The site on this ArsR/SmtB family metalloregulator from Mycolicibacter posed a mixed chemical problem. Acidic and basic side chains lay among aromatic rings and glycine-containing stretches of backbone, so a binder had to match charges while covering nonpolar surface.

Target sequence: MSRDEAERIAKLFKALADPTRVQLLGLLRGRPGGECGYDMTGPLGISQPSVSYHVKVLHEAGLVTRERRGSWVFYRICEERLAEIRRVAGLTSPGTTT

Starting antibody Fv: VH: EVQLQESGPSLVKPSQTLSLTCSVTGDFMSYNTWSWIRKFPGNKLEYMGYITYNDITSYHPSLKSRISITRDTSKNQHYLQLSSVTTEDTATYYCANWPLEYWGEGTLVTVSA VL: DIVLTQSPATLSVTPGDSVSLSCRASQSVDPMLHWYQQKSHESPRLLIKYANMLLSGIPSRFSGSGSGTDFTLSINSVETEDFGMYFCQQRQPEKHTFGGGTKLEIK

Co-folded model of the target and the binder:
Amino acid sequence: MSRDEAERIAKLFKALADPTRVQLLGLLRGRPGGECGYDMTGPLGISQPSVSYHVKVLHEAGLVTRERRGSWVFYRICEERLAEIRRVAGLTSPGTTT
Amino acid sequence: EVQLQESGPSLVKPSQTLSLTCSVTGDFMSYNTWSWIRKFPGNKLEYMGYITYNDITSYHPSLKSRISITRDTSKNQHYLQLSSVTTEDTATYYCANWPLEYWGEGTLVTVSA
Amino acid sequence: DIVLTQSPATLSVTPGDSVSLSCRASQSVDPMLHWYQQKSHESPRLLIKYANMLLSGIPSRFSGSGSGTDFTLSINSVETEDFGMYFCQQRQPEKHTFGGGTKLEIK
């Protein structure tokens, strides 16, 4: 693994080093078509500014993508980056084997 | 596809606890938040609450003292308990994913003496 | 509490007619207003979320519009499979509510 790749991977793990962001990714994984940031306040039990902060951290690390629809922003998991984390950690998801 | 099916007693006596099970089959691993909804006689729908895969719950404020939603991932099941029922709790009960894209078939629960 | 008032309670139409169903909220829910269809002996089906976002697999004759407190579900050229109940719903974190429904029936 190159130094540049190691730095990029480390950024992904640093973005996951927070209980709220772990929970947030879990919610988005349950909604593969994406979800509005406002709708995540209820399931996470946190304020909208707190949701906005955490999705921003994930987005800057490349773990989520965003799409604007009118006045609303929708977030989805970046499956490529998540799969990259699984490979580095030696993990495979259930039903995904080589 | 995800399939949901409610099960439990169809008749409950006043003051008892209504207990229902939602069994989930199919491609359920893509969906991590599960809801309970009920429809009263006269077509009034009420969102009762949800549970996440991380055991975060949220309940309708009017039910908060009487409702419990739990899960057992080893059985792919989610449970509704509603205590101290009255005849006003007679309804068809549904489980669904959040945000309510897939619904179970519903089960009628009648509360009567 | 947020009250959703749907009108009319019953709408009798002939297949091919175009119709609009109203949902009014007691306070702004914009854009957290969603629409469901429930046919006889079936479970509810989500048609539209966030006022105007049509779900994949729902026929394009369905559309949603509105903002603030006033929302509309429109069906362009009603088909025989469209008859049934229609509910609006809002999902404010602490006040999830449904409207009373509109029955769409054959004239």

All structures, and every gain, loss or lack of change described here, were computed rather than measured. The prefixes H: and L: mark the antibody's heavy and light chains, each numbered sequentially, and unprefixed residues belong to the target. Each variant was built on the current lead and compared with it.

Initially, L:Arg91 formed a salt bridge with Asp39, and L:Tyr50 hydrogen-bonded to Glu35 and Asp39 while lying against Cys36 and Phe74. L:Pro31 and L:Met32 met Trp72, L:Met53 met Phe74, L:Pro93 met Tyr38, and H:Trp98 rested on Pro43.

H:Y50R/H:I56V/L:P93I was expected to bind about as well as the starting design. H:Arg50 only grazed Gly42, H:Val56 stayed off the target, and L:Ile93 gave up the Tyr38 contact. In a shifted pose, L:Lys49 paired with Asp39 while L:Tyr50 lost Glu35 and Phe74, suggesting that gains and losses cancelled.

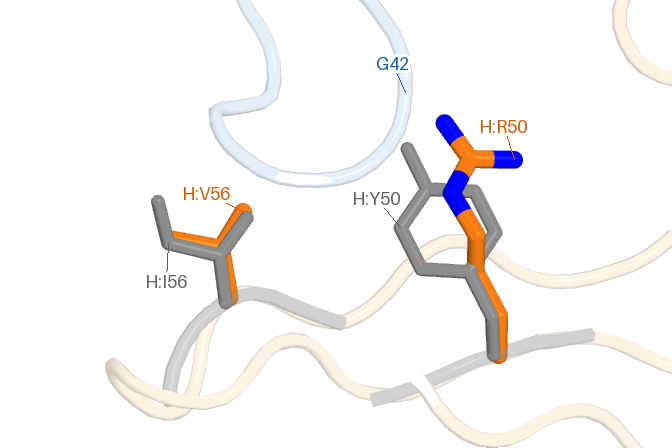
H:Y50R/H:I56V near Gly42, with the old binder superposed on the new pose, old side chains in gray, new ones in orange and target residues in blue. In every panel, a dashed line is a polar contact in that particular model; the text follows the consensus of the predictions, so the two can differ.

H:Y50D/L:P31A/L:M53V/L:R91F was expected to be a much weaker binder and could not be placed reliably. It removed the cation facing Asp39 and shortened the side chains against Trp72 and Phe74, any of which might have mattered.

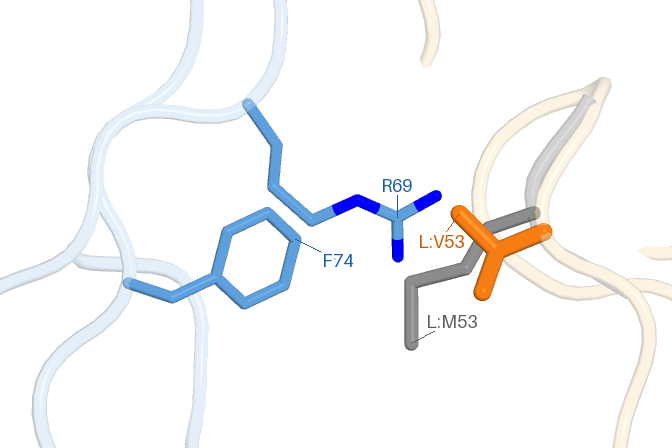
L:M53V with Arg69 and Phe74, superposed on the earlier pose.

Weaker binding was predicted for H:Y31L/H:N32Y/L:Y50V/L:Q92R, whose placement was also uncertain. Of the replaced residues, only L:Tyr50 had been substantially engaged, and valine offered neither its broad ring nor its hydroxyl, a plausible reason for the decline.

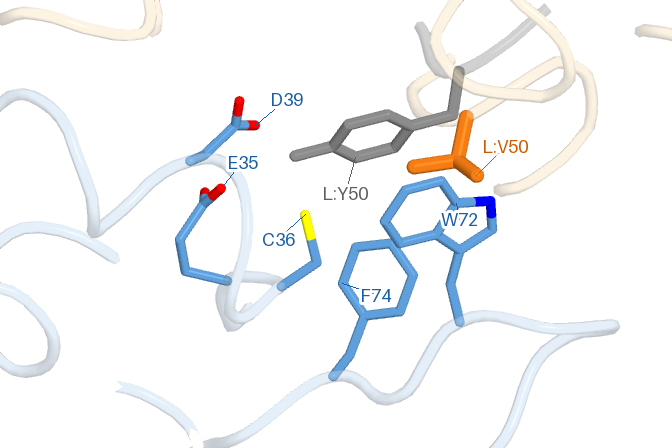
L:Y50V with Glu35, Cys36, Asp39, Trp72 and Phe74.

H:S30D/H:N32E/L:P31F left predicted binding essentially unchanged. H:Asp30 found no partner and H:Glu32 merely brushed Arg31. The pose moved, with position L:31 trading Trp72 for Arg69 and L:Asp30 hydrogen-bonding to Ser71 and Trp72, apparently an even exchange.

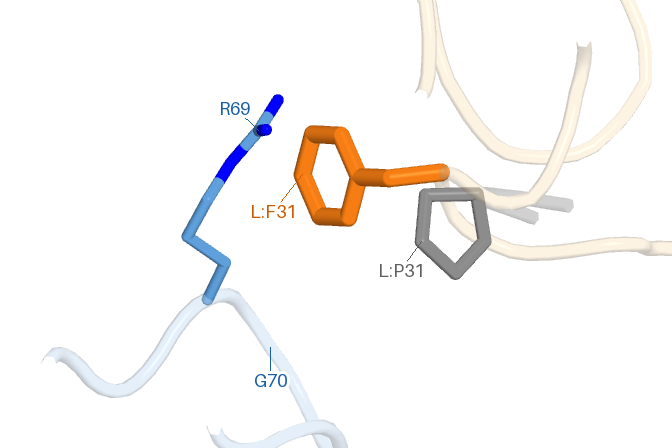
L:P31F with Arg69 and Gly70, the old binder superposed on the new pose.

With H:E101D/L:D30S, the antibody was expected to be neither stronger nor weaker. H:Asp101 formed a salt bridge with Arg31 that the glutamate had not, and a slight contact with Trp72 became a backbone hydrogen bond at L:Ser30. Why these additions brought no benefit was unclear.

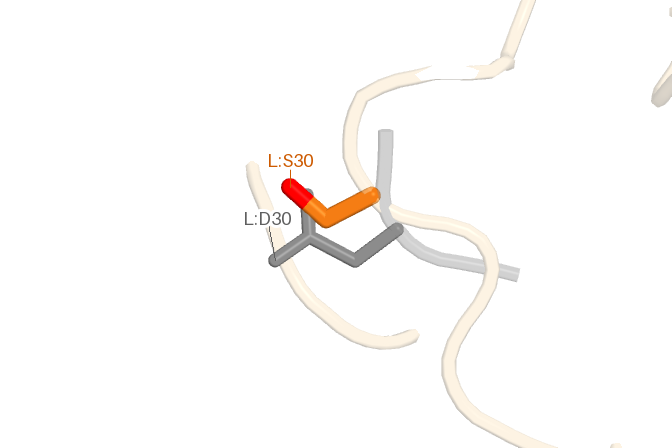
L:D30S, the old binder superposed on the new pose, with no target residue near enough to draw.

H:Y31W/H:I56L/L:P31F was likewise expected to match the current lead. Both heavy-chain positions remained disengaged, and L:Phe31 lay against Trp72 as the proline had, so the larger ring seemed to add little.

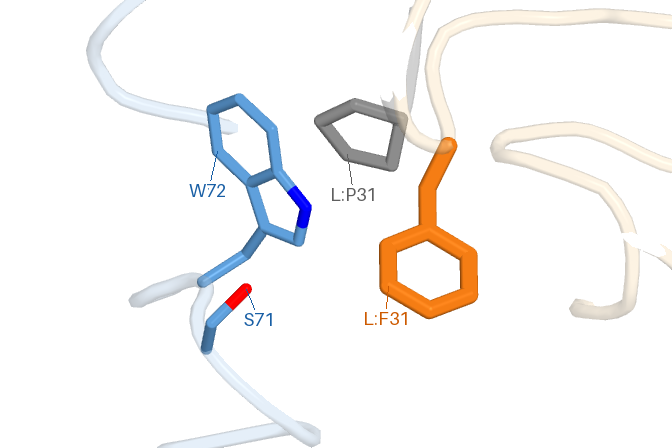
L:P31F beside Ser71 and Trp72.

H:Y31F/L:D30S/L:Y50K was expected to be a weaker binder, and no dependable pose emerged. Lysine might have seemed suited to Glu35 and Asp39, but it lacked the ring that had covered Cys36 and Phe74. Since L:D30S had been tolerated earlier and H:Tyr31 made no stable contact, losing L:Tyr50 was the likeliest cause.

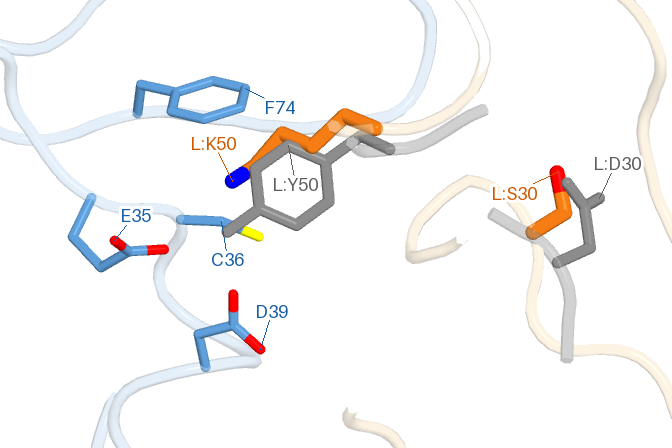
L:Y50K/L:D30S with Glu35, Cys36, Asp39 and Phe74, superposed on the earlier pose.

H:T52N/H:Y53L/L:P31T was expected to be a stronger binder and became the current lead. Two previously idle CDR-H2 positions engaged in a shifted pose: H:Asn52 met Pro43, while H:Leu53 nestled against Leu27 and Pro43 and made a backbone-to-backbone hydrogen bond with the latter. H:Asn54 gained hydrogen bonds to Gln23 and the Leu44 backbone, and L:Thr31 converted a nonpolar contact with Trp72 into a hydrogen bond. Together these apparently outweighed the loss of the bond from L:Tyr50 to Glu35.

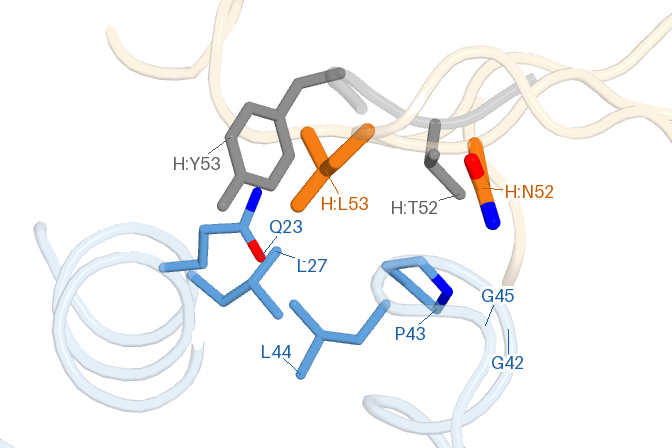
H:Y53L/H:T52N with Gln23, Leu27 and Gly42 to Gly45, the old binder superposed on the new pose.

Predicted binding fell sharply for H:D27E/H:N52Q/H:L53F/L:P93A, which lacked a reliable pose. H:Asp27 and L:Pro93 had been marginal contacts, so enlarging both residues at Pro43 was the more plausible problem. The earlier, disengaged tyrosine at H:53 also fitted a preference for a compact aliphatic side chain.

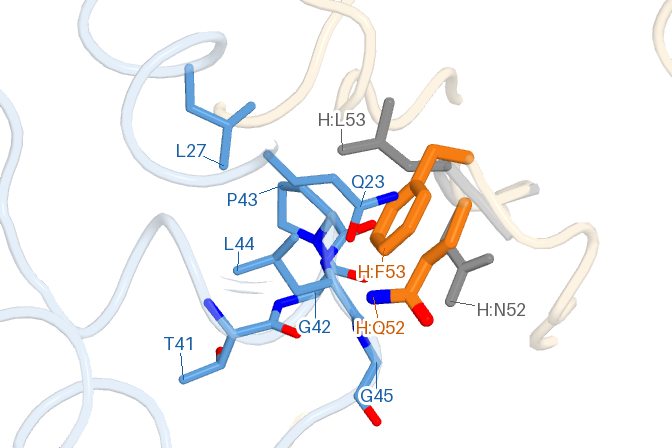
H:L53F/H:N52Q with Gln23, Leu27 and Thr41 to Gly45, superposed on the earlier pose.

H:Y50K/L:Y50F/L:Q92R/L:P93H was expected to bind more weakly. L:Phe50 kept aromatic contact with Cys36 and Trp72 but could not hydrogen-bond to Asp39, and the other new residues made no lasting contacts. L:Thr31 and L:Met32 also lost their interactions with Trp72, and new salt bridges from L:Lys49 to Glu35 and Asp39 evidently did not compensate.

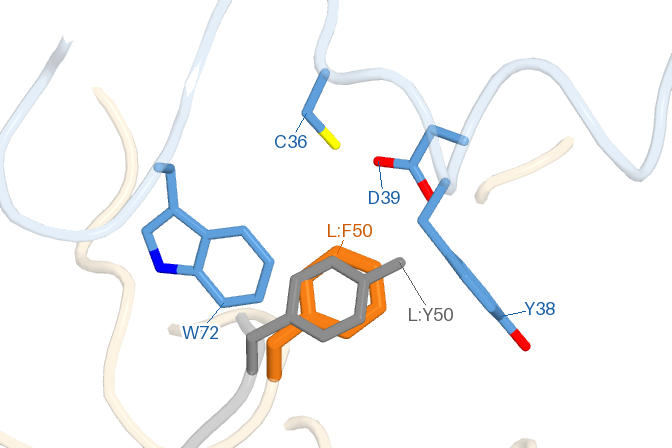
L:Y50F with Cys36, Tyr38, Asp39 and Trp72, the old binder superposed on the new pose.

Stronger binding was expected of H:E101D/L:Q92Y/L:E94K, which took over as the current lead. L:Tyr92 lay against Tyr38 and Trp72, where glutamine had only skimmed Tyr38. H:Asp101 preserved the Arg31 salt bridge that the glutamate had by then acquired, without its unfavorable proximity to Glu35. L:Lys94 stayed unengaged, and L:Tyr50 regained its bond to Glu35. Aromatic packing and reduced repulsion could both have helped.

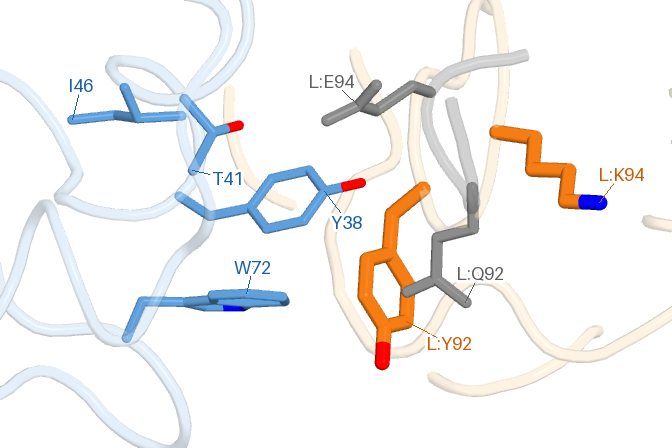
L:Q92Y/L:E94K with Tyr38, Thr41, Ile46 and Trp72.

H:Y31F/L:R91K was expected to be a weaker binder, although H:Phe31 still met Gly26 and L:Lys91 kept the Asp39 salt bridge and added a backbone hydrogen bond to Tyr38. Elsewhere, H:Asn52 lost a bond to the Gly42 backbone, L:Tyr50 lost Glu35, and L:Tyr92 left Trp72. Conserving ring and charge may not have conserved the surrounding geometry.

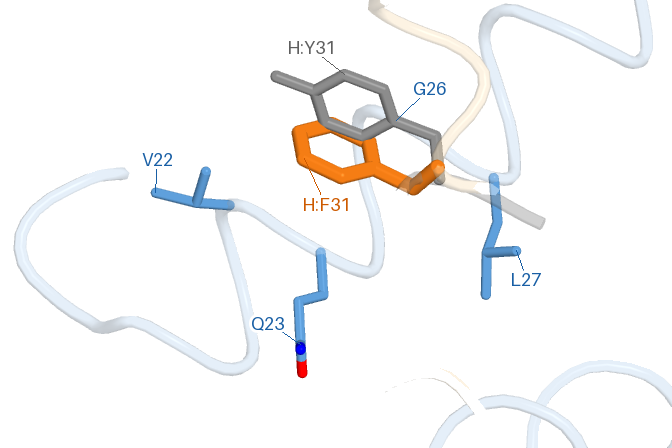
H:Y31F with Val22, Gln23, Gly26 and Leu27.

H:T33A/H:P99N improved predicted binding and was carried forward. H:Ala33 maintained contact with Pro43 despite its smaller size. Where proline had scarcely reached Arg31, H:Asn99 lay against Asp39 and hydrogen-bonded to Glu35, replacing L:Tyr50 as that residue's partner. An amide donor plausibly suited this acidic patch.

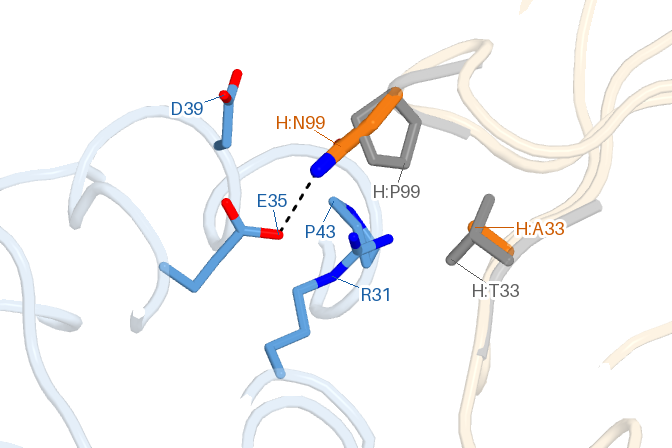
H:P99N/H:T33A with Arg31, Glu35, Asp39 and Pro43.

H:D101Q/L:R91D was expected to be a far weaker binder. Neutral H:Gln101 abandoned Arg31, while L:Asp91 retained a backbone hydrogen bond to Tyr38 but set a negative charge beside Asp39. Both salt bridges thus vanished, a likely explanation, though their separate costs were unresolved.

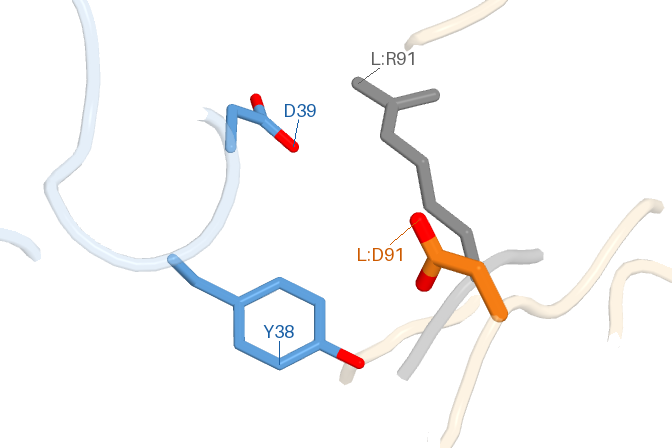
L:R91D with Tyr38 and Asp39.

H:N32R/H:I56K/L:M32A/L:K95I was expected to be a stronger binder and became the current lead. Asparagine had made only glancing contact with Leu27, whereas H:Arg32 lay along Arg31 and hydrogen-bonded to the backbone of Gly26, Leu27 and Arg29. Carbonyls exposed at a helix end suit a guanidinium group, making this the likeliest contributor. L:Ala32 kept Trp72 but released Tyr38, H:Lys56 and L:Ile95 remained off the target, and L:Lys49 came unfavorably near Arg69.

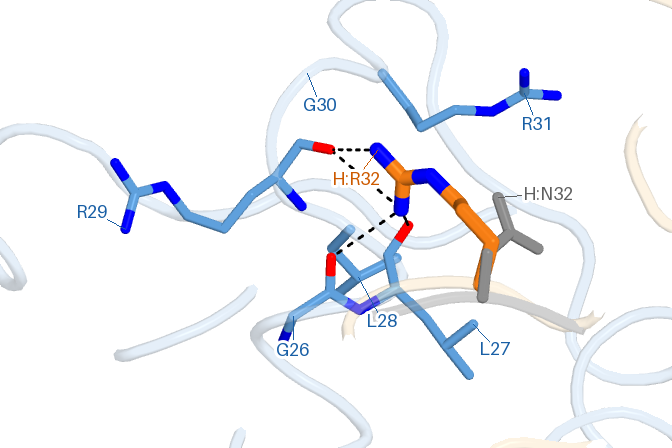
H:N32R with the target stretch from Gly26 to Arg31.

This variant was the best overall and was expected to be a much stronger binder than the starting design, with a confidently modelled interface.

Final sequence: VH: EVQLQESGPSLVKPSQTLSLTCSVTGDFMSYRAWSWIRKFPGNKLEYMGYINLNDKTSYHPSLKSRISITRDTSKNQHYLQLSSVTTEDTATYYCANWNLDYWGEGTLVTVSA VL: DIVLTQSPATLSVTPGDSVSLSCRASQSVDTALHWYQQKSHESPRLLIKYANMLLSGIPSRFSGSGSGTDFTLSINSVETEDFGMYFCQQRYPKIHTFGGGTKLEIK

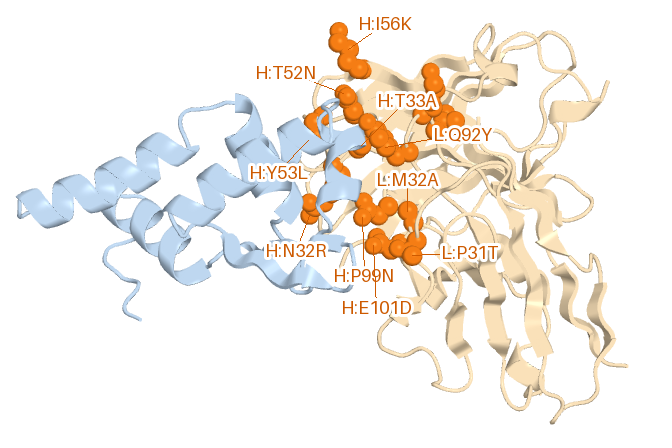
The final complex, with the target in pale blue, the binder in pale orange and side chains differing from the start as orange spheres.

Although changes were always tested in groups, the predictions favored a consistent chemistry: arginine at L:91 opposite Asp39, aspartate at H:101 opposite Arg31, an amide at H:99 for Glu35, and arginine at H:32 for the backbone around Leu27. Around Pro43, they favored compact residues (H:Ala33, H:Asn52 and H:Leu53) alongside the unchanged H:Trp98. The surface formed by Cys36, Tyr38, Trp72 and Phe74 suited tyrosines at L:50 and L:92, with a small polar residue at L:31. The predictions argued against replacing L:Tyr50 or L:Arg91, even conservatively, against enlarging H:52 and H:53 together, and especially against removing both salt bridges while placing an acid beside Asp39.